# Side Chains at the Interface of a Minibinder and a DUF4404 Protein

A lone tryptophan sits among the helices of the DUF4404 domain-containing protein from Herbaspirillum, on a largely hydrophobic surface. That surface was the target for an 82-residue minibinder, which met it with two helices.

Target sequence: MSEPMQTPAFDHQRLLDMVGQFEAELQKLPAGSTEADQLRDDIARLRQHLSQPQPHAGEVGDTWQSLRRAADSLENQVLKDSPYITEMGRIIGLI

Starting binder: HSRHQQIKKKLRKEEVKLIKKLFMLKFLQILQRLFEKYGPYASPEDQEIVEMAKKEVEKLIKKVKKDIKKLEKIVEFLEKQL

The two are predicted to dock like this:
Amino acid sequence: MSEPMQTPAFDHQRLLDMVGQFEAELQKLPAGSTEADQLRDDIARLRQHLSQPQPHAGEVGDTWQSLRRAADSLENQVLKDSPYITEMGRIIGLI
Amino acid sequence: HSRHQQIKKKLRKEEVKLIKKLFMLKFLQILQRLFEKYGPYASPEDQEIVEMAKKEVEKLIKKVKKDIKKLEKIVEFLEKQL
């Protein structure tokens, strides 16, 4: 009996580890800076997104959506003008 | 007067910008890995889009690396003023 073909594992734990490392780095900034407080909030929101249940196992498309939301929350302009990156996310979600 | 405090305030703003760019760089490198690993599984009709997406990621990585170098120099300069 053959199992369904699986896509190569995406390193979701590496992404969670990266977010944790950035949260630790943000703790070094002085409290009361509006810019640092906003960034702490943005990173906490990213961790919440990454911790949400996924609809299916090994879903690259769900990870892509989380990455895209995270990038947009930190740098609004970086992905706005990247239409092929956006389309690639849809294509990968069909795999 | 508070020239020192003005420099500290500017330094904090530039440090936040630098941390954001460092995070963005690591995010883009993860995207690059994702596109390299999964691009070959896309249909033949979609392969042009795959290649253009890879090129967009490469361009963004290069731009973010330049921004990081500029921000590192600004942070170093401001730290020396303290």
């Amino acid at each position: 009996m053959s199992e369904p073909m699986q896509t190569p594992a995406f390193d979701h734990q590496r992404l969670l580890d990266m977010v944790g490392q950035f949260e630790a780095e943000l703790q070094k900034l002085p409290a009361g800076s509006t810019e640092a407080d906003q960034l702490r909030d943005d990173i906490a929101r990213l961790r919440q997104h990454l911790s949400q249940p996924q609809p299916h196992a090994g879903e690259v498309g769900d990870t892509w959506q989380s990455l895209r939301r995270a990038a947009d929350s930190l740098e609004n302009q970086v992905l706005k003008d990247s239409p092929y990156i956006t389309e690639m996310g849809r294509i990968i979600g069909l795999i | 007067h508070s020239r020192h405090q003005q420099i500290k305030k500017k330094l904090r703003k530039e440090e936040v910008k630098l941390i954001k760019k460092l995070f963005m760089l690591k995010f883009l490198q993860i995207l690059q890995r994702l596109f390299e690993k999964y691009g070959p599984y896309a249909s033949p009709e979609d392969q042009e889009i795959v290649e253009m997406a890879k090129k967009e990621v490469e361009k963004l990585i290069k731009k973010v690396k330049k921004d990081i170098k500029k921000l590192e120099k600004i942070v170093e300069f401001l730290e020396k003023q303290l």

All structures and binding changes here were computed by a model, and none was measured. Each round made one edit to the baseline, meaning the best design up to that point.

## The outer contacts

Consider the first edit, glycine in place of the binder's Tyr38. Relative to the starting baseline, predicted affinity was lowered. Late in helix 1, the tyrosine had rested against the target's Pro8, Val60 and Ile92 and hydrogen-bonded to the Pro8 backbone. The variant could not be placed reliably, but glycine has no side chain, so lost packing was a likely cause. Tyr38 stayed.

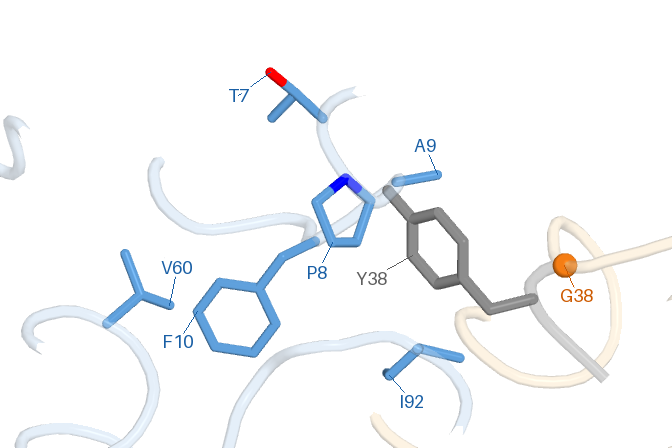
Glycine (orange) in place of Tyr38 (gray), with target residues including Pro8, Val60 and Ile92 in blue. The close-ups each come from a single predicted structure, whose polar contacts are dashed; the text counts only contacts that most of the models share.

Round two introduced asparagine in place of Asp46, and the result was no real shift in predicted binding. From helix 2, the aspartate had touched the target's Ile91. Its charge seemed dispensable, although the variant's modelled position was too uncertain to show what the neutral amide did. The baseline stood.

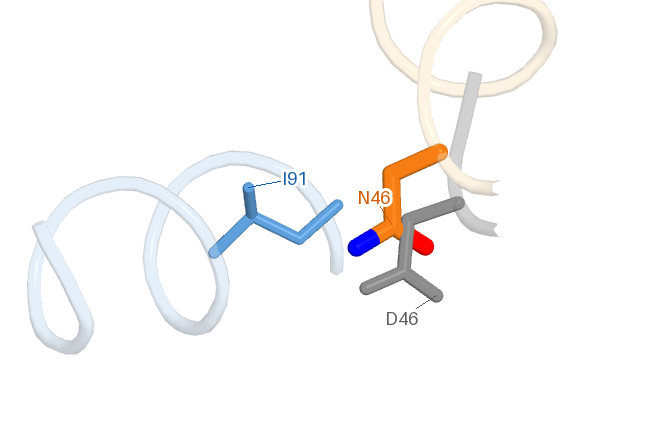
Asparagine in place of Asp46, beside the target's Ile91.

Leucine in place of Val16, set against the baseline, gave a tie in computed binding. The longer side chain kept the target's Glu35 and traded Ala36 for Leu39, while the binder's Ile19 lost its own contact with Leu39. The extra carbon apparently just redistributed the packing, and valine was retained.

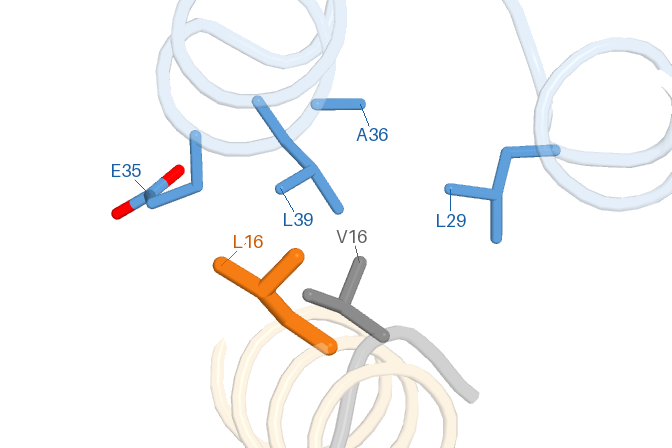
Leucine in place of Val16, with the target's Leu29, Glu35, Ala36 and Leu39.

## The hydrophobic center

What alanine in place of Leu31 did was boost predicted binding by a wide margin. Both side chains touched the target's tryptophan, Trp64, but with alanine the binder settled into a different position. Its Lys20 reached the target's Leu74 and its Phe23 reached Leu26 and Leu29, while contacts with the target's Glu35 and Ala36 were lost.

A smaller residue can help when a larger one holds two surfaces apart, and leucine may have done that against the broad indole ring. The Ala31 design became the baseline.

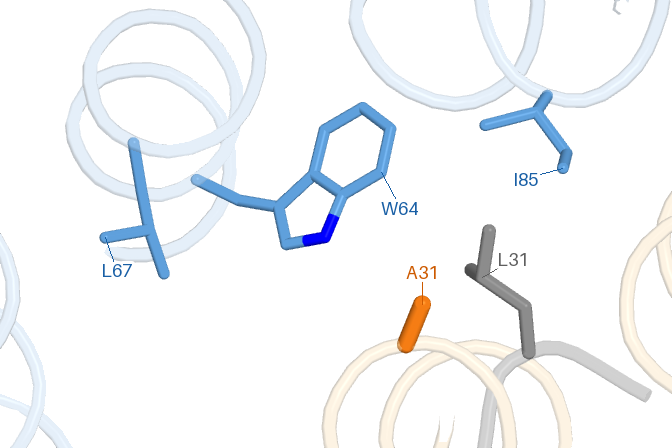
Alanine in place of Leu31, with the target's Trp64, Leu67 and Ile85.

Round five assessed tyrosine in place of Ile30, and the variant was predicted to bind less strongly than the baseline. Isoleucine had lain against the target's Met18, Val19 and Phe22, whereas tyrosine met Phe10, Leu15 and Leu67. The binder moved again, giving up the contacts its Lys20 and Phe23 had just gained. The ring probably did not fit the earlier arrangement, and the edit was dropped.

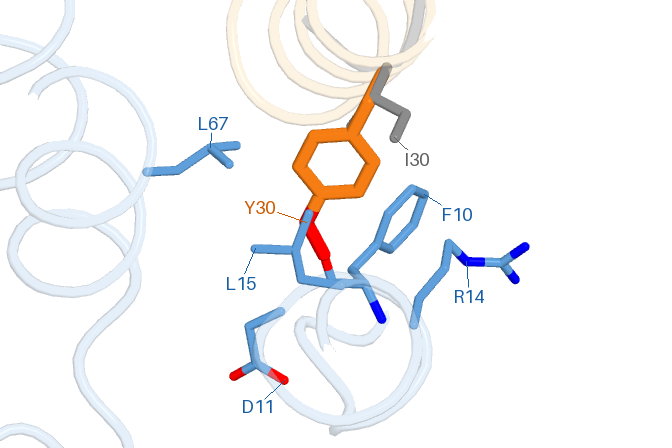
Tyrosine in place of Ile30 near the target's Phe10, Leu15 and Leu67, with the old binder laid onto the new pose.

Next, consider phenylalanine in place of Ala53, which lowered predicted affinity sharply. Alanine's methyl group had nestled against the target's Tyr84 and Met88. No dependable structure emerged for the variant, so crowding by the much larger ring was only an inference. Ala53 remained.

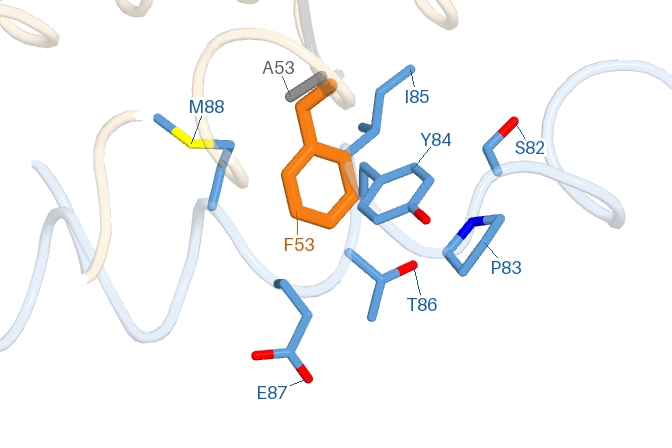
Phenylalanine in place of Ala53, laid onto the earlier design's pose near the target's Tyr84, Ile85 and Met88.

## Charged side chains along the rim

Introducing leucine in place of Arg33 brought an improvement in predicted binding. Arginine had formed a salt bridge with the target's Asp11, but it also sat close to the like charge of Arg14. Leucine kept the packing against the target's Arg14 and Met18 and added Leu15. Elsewhere, the binder's Lys26 gained Met18, and its Glu36 and Lys37 gained Phe10. Better nonpolar contact and relief from repulsion plausibly outweighed the lost salt bridge. Leu33 joined Ala31 in the baseline.

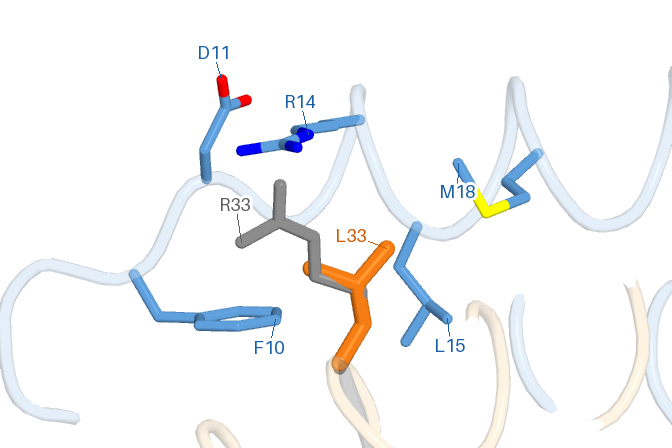
Leucine in place of Arg33, with the target's Asp11, Arg14, Leu15 and Met18.

Glutamate in place of the new Leu33, compared for computed binding, left a large advantage with the baseline. The acid paired with the target's Arg14 and still touched Met18, but it lost Leu15. The binder's Lys26 and Gln29 also let go of Met18, and its Lys37 lost a hydrogen bond to the target's His12. Charged groups are costly to draw out of water, and a salt bridge seemed a poor substitute for hydrophobic packing here. Leucine was kept.

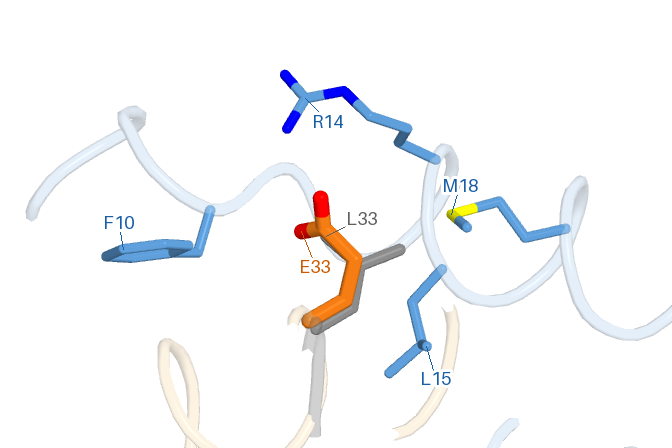
Glutamate in place of Leu33, with the target's Phe10, Arg14, Leu15 and Met18.

The effect of tryptophan in place of Glu56 was to reduce predicted binding. Both residues lay against the target's Ser82, Tyr84 and Ile85, but only glutamate hydrogen-bonded to the backbone of Tyr84 and Ile85. These sat at the start of a target helix, where exposed amide groups generally welcome negative charge. A bulky neutral ring probably suited that setting less well, so Glu56 stayed.

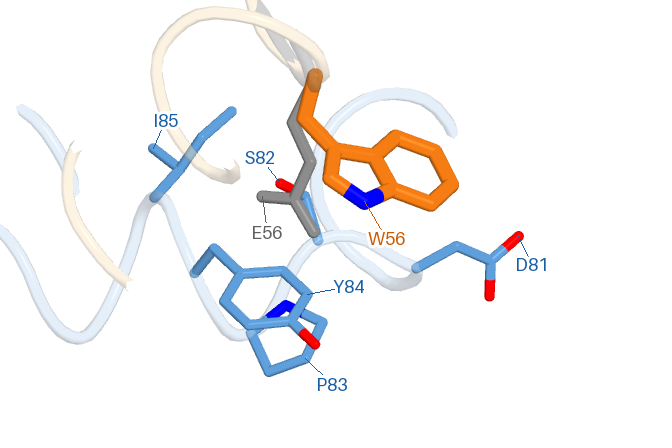
Tryptophan in place of Glu56, with the target's Ser82, Tyr84 and Ile85.

Round ten evaluated glutamine in place of Glu36, and the variant was expected to bind about as strongly as the baseline. The two similarly shaped side chains each touched the target's Phe10, suggesting that this contact did not depend on charge. The edit was not carried forward.

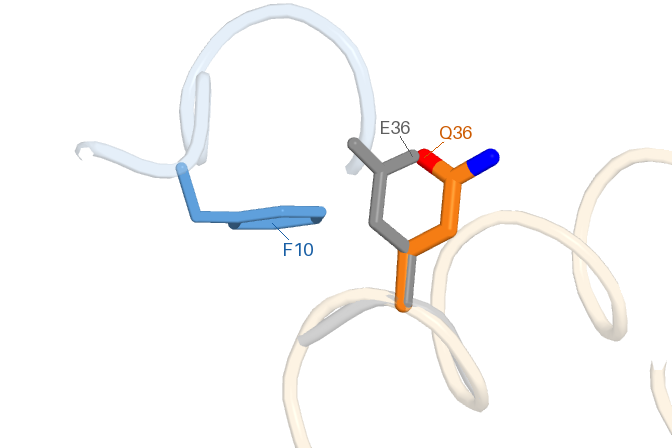
Glutamine in place of Glu36, beside the target's Phe10.

## The aromatic positions of helix 1

Take isoleucine in place of Phe23: relative to the baseline, predicted affinity was raised greatly. Isoleucine preserved the ring's contacts with the target's Phe22, Leu26, Leu29 and Leu74 and added Glu25. Nearby, the binder's Ile19 gained Lys28 and Leu29, and its Leu22 gained Glu25. Farther along, its Leu33 lost Met18 and its Lys37 lost His12.

The compact, branched side chain may have let this stretch of helix sit more snugly against the target. Ile23 entered the baseline alongside Ala31 and Leu33.

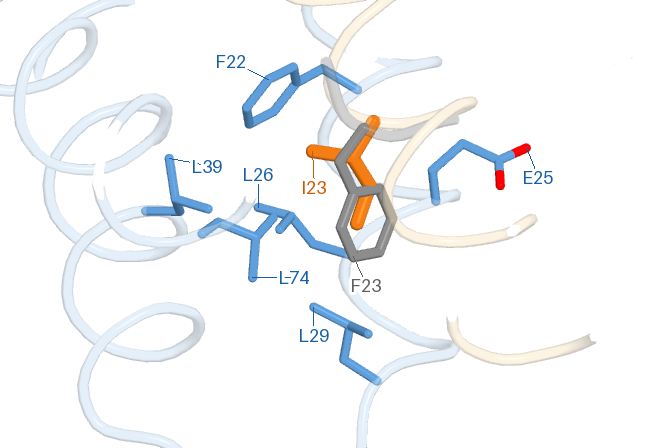
Isoleucine in place of Phe23, with the target's Phe22, Glu25, Leu26, Leu29 and Leu74.

Putting tryptophan in place of Tyr38 produced no appreciable shift in modelled binding. By this round, tyrosine lay against the target's Ala57, Val60, Ile92 and Ile95. Tryptophan held on to the isoleucines and exchanged the others for Leu50 and Pro55. Read with the earlier glycine result, this suggested that the position needed bulk, which either ring could supply. Tyrosine was retained.

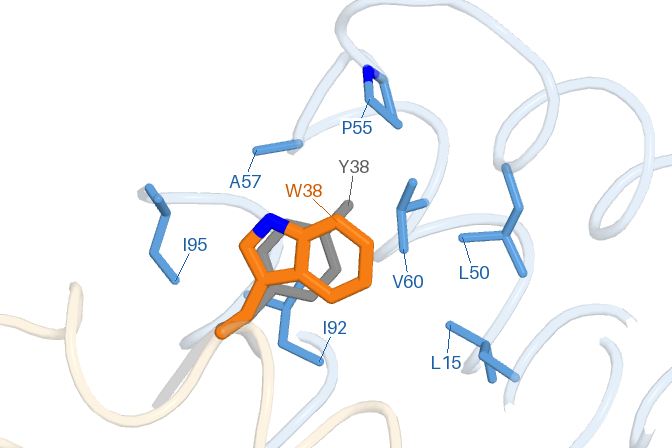
Tryptophan in place of Tyr38, with the target's Leu50, Pro55, Val60, Ile92 and Ile95.

## Helix 2 and the target loop around Ser82

Serine in place of Leu60, weighed against the baseline, came out level in predicted binding. Leucine had only grazed the target's Val78, Leu79, Ser82 and Ile85, and serine brushed all of these but Leu79. With such light contact, there was presumably little to lose. The baseline was unchanged.

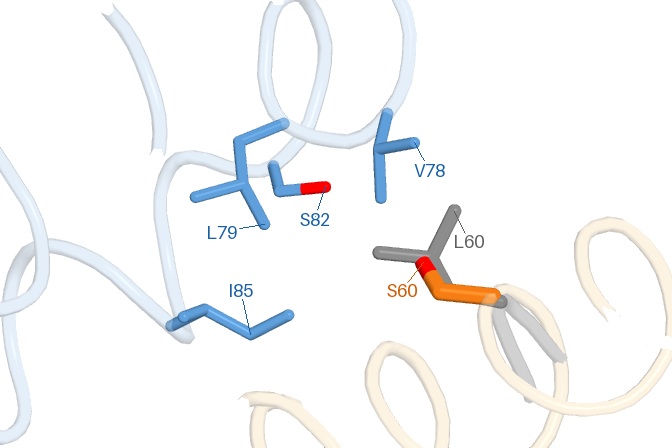
Serine in place of Leu60, with the target's Val78, Leu79, Ser82 and Ile85.

What aspartate in place of Glu56 did was leave predicted binding essentially as it was. The shorter acid touched only the target's Ile85 and made neither backbone hydrogen bond, while the binder's Ile49 picked up Tyr84. Losing those bonds was therefore unlikely to be the whole explanation for tryptophan's decline. Negative charge, modest size or both fitted the results better. Glu56 remained.

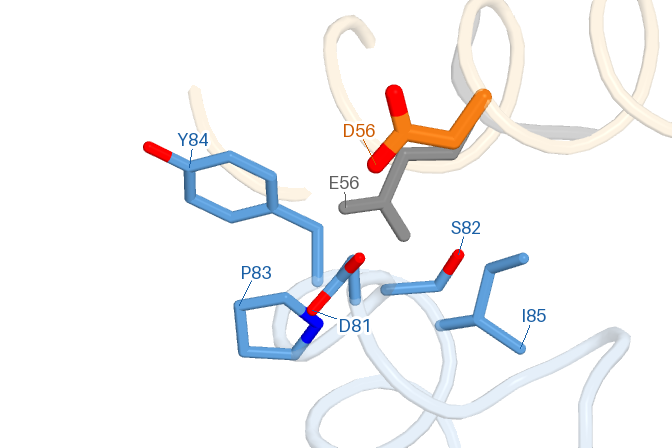
Aspartate in place of Glu56, with the target's Ser82, Tyr84 and Ile85.

## Along the target's first helix

Round fifteen tested methionine in place of Ile23, and the variant was predicted to bind less strongly than the baseline. It met the same target residues, Phe22, Glu25, Leu26, Leu29 and Leu74, so the contacts did not explain the difference. Methionine's flexible chain may have been costlier to hold still. Isoleucine was kept.

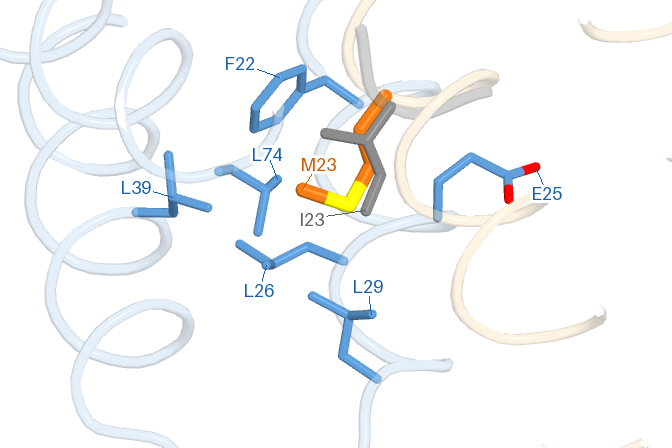
Methionine in place of Ile23, with the target's Phe22, Glu25, Leu26, Leu29 and Leu74.

Consider phenylalanine in place of Gln29. Predicted affinity was neither raised nor lowered to any clear degree. Each side chain touched only the target's Met18, so the added hydrophobic surface apparently found no new partner, and the edit was set aside.

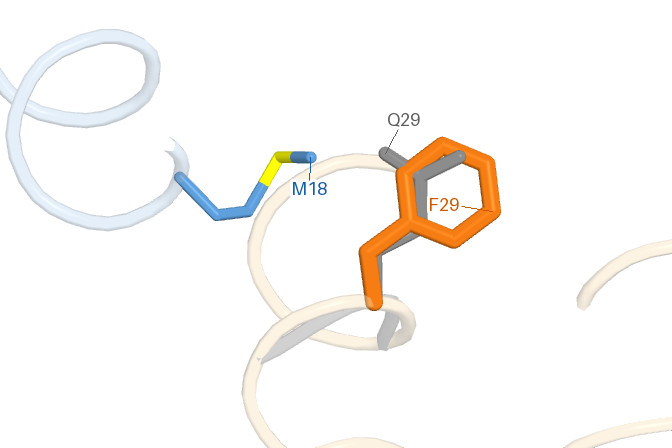
Phenylalanine in place of Gln29, beside the target's Met18.

## The whole interface

The best design carried isoleucine in place of Phe23, alanine in place of Leu31 and leucine in place of Arg33. Its predicted binding was far better than that of the start, and its interface was modelled with confidence.

Final binder: HSRHQQIKKKLRKEEVKLIKKLIMLKFLQIAQLLFEKYGPYASPEDQEIVEMAKKEVEKLIKKVKKDIKKLEKIVEFLEKQL

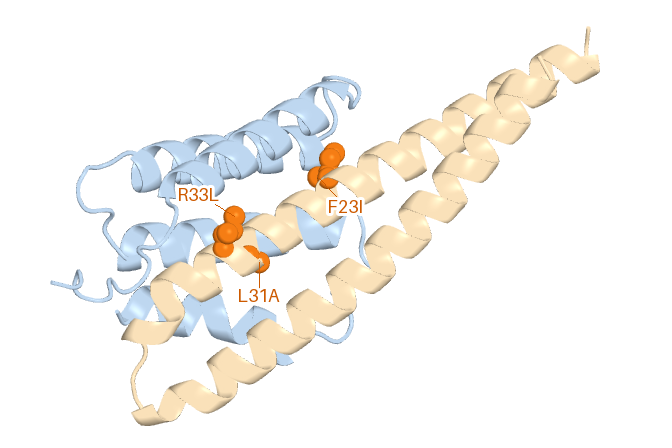
The final complex, with the target pale blue, the binder pale orange and the side chains that differ from the start as orange spheres.

Against this target, the predictions favored a hydrophobic face with carefully sized side chains. On the binder's helix 1, that meant compact, branched residues at 23 and 30 beside the target's Phe22, a small one at 31 against Trp64, a nonpolar one at 33 by Leu15, and a large aromatic at 38 near Ile92. The binder's Met24, Phe27, Leu34 and Phe35 filled out that face, though they were never varied. On helix 2, the predictions favored a small residue at 53 and an acidic one at 56, near the target's Tyr84 and Ile85.

Binder positions 16, 29, 36, 46 and 60 tolerated the edits tried without gaining from them. The predictions argued against aromatic rings at 23, 30, 53 and 56, methionine at 23, leucine at 31, glycine at 38, and either charge at 33, even when it formed a salt bridge.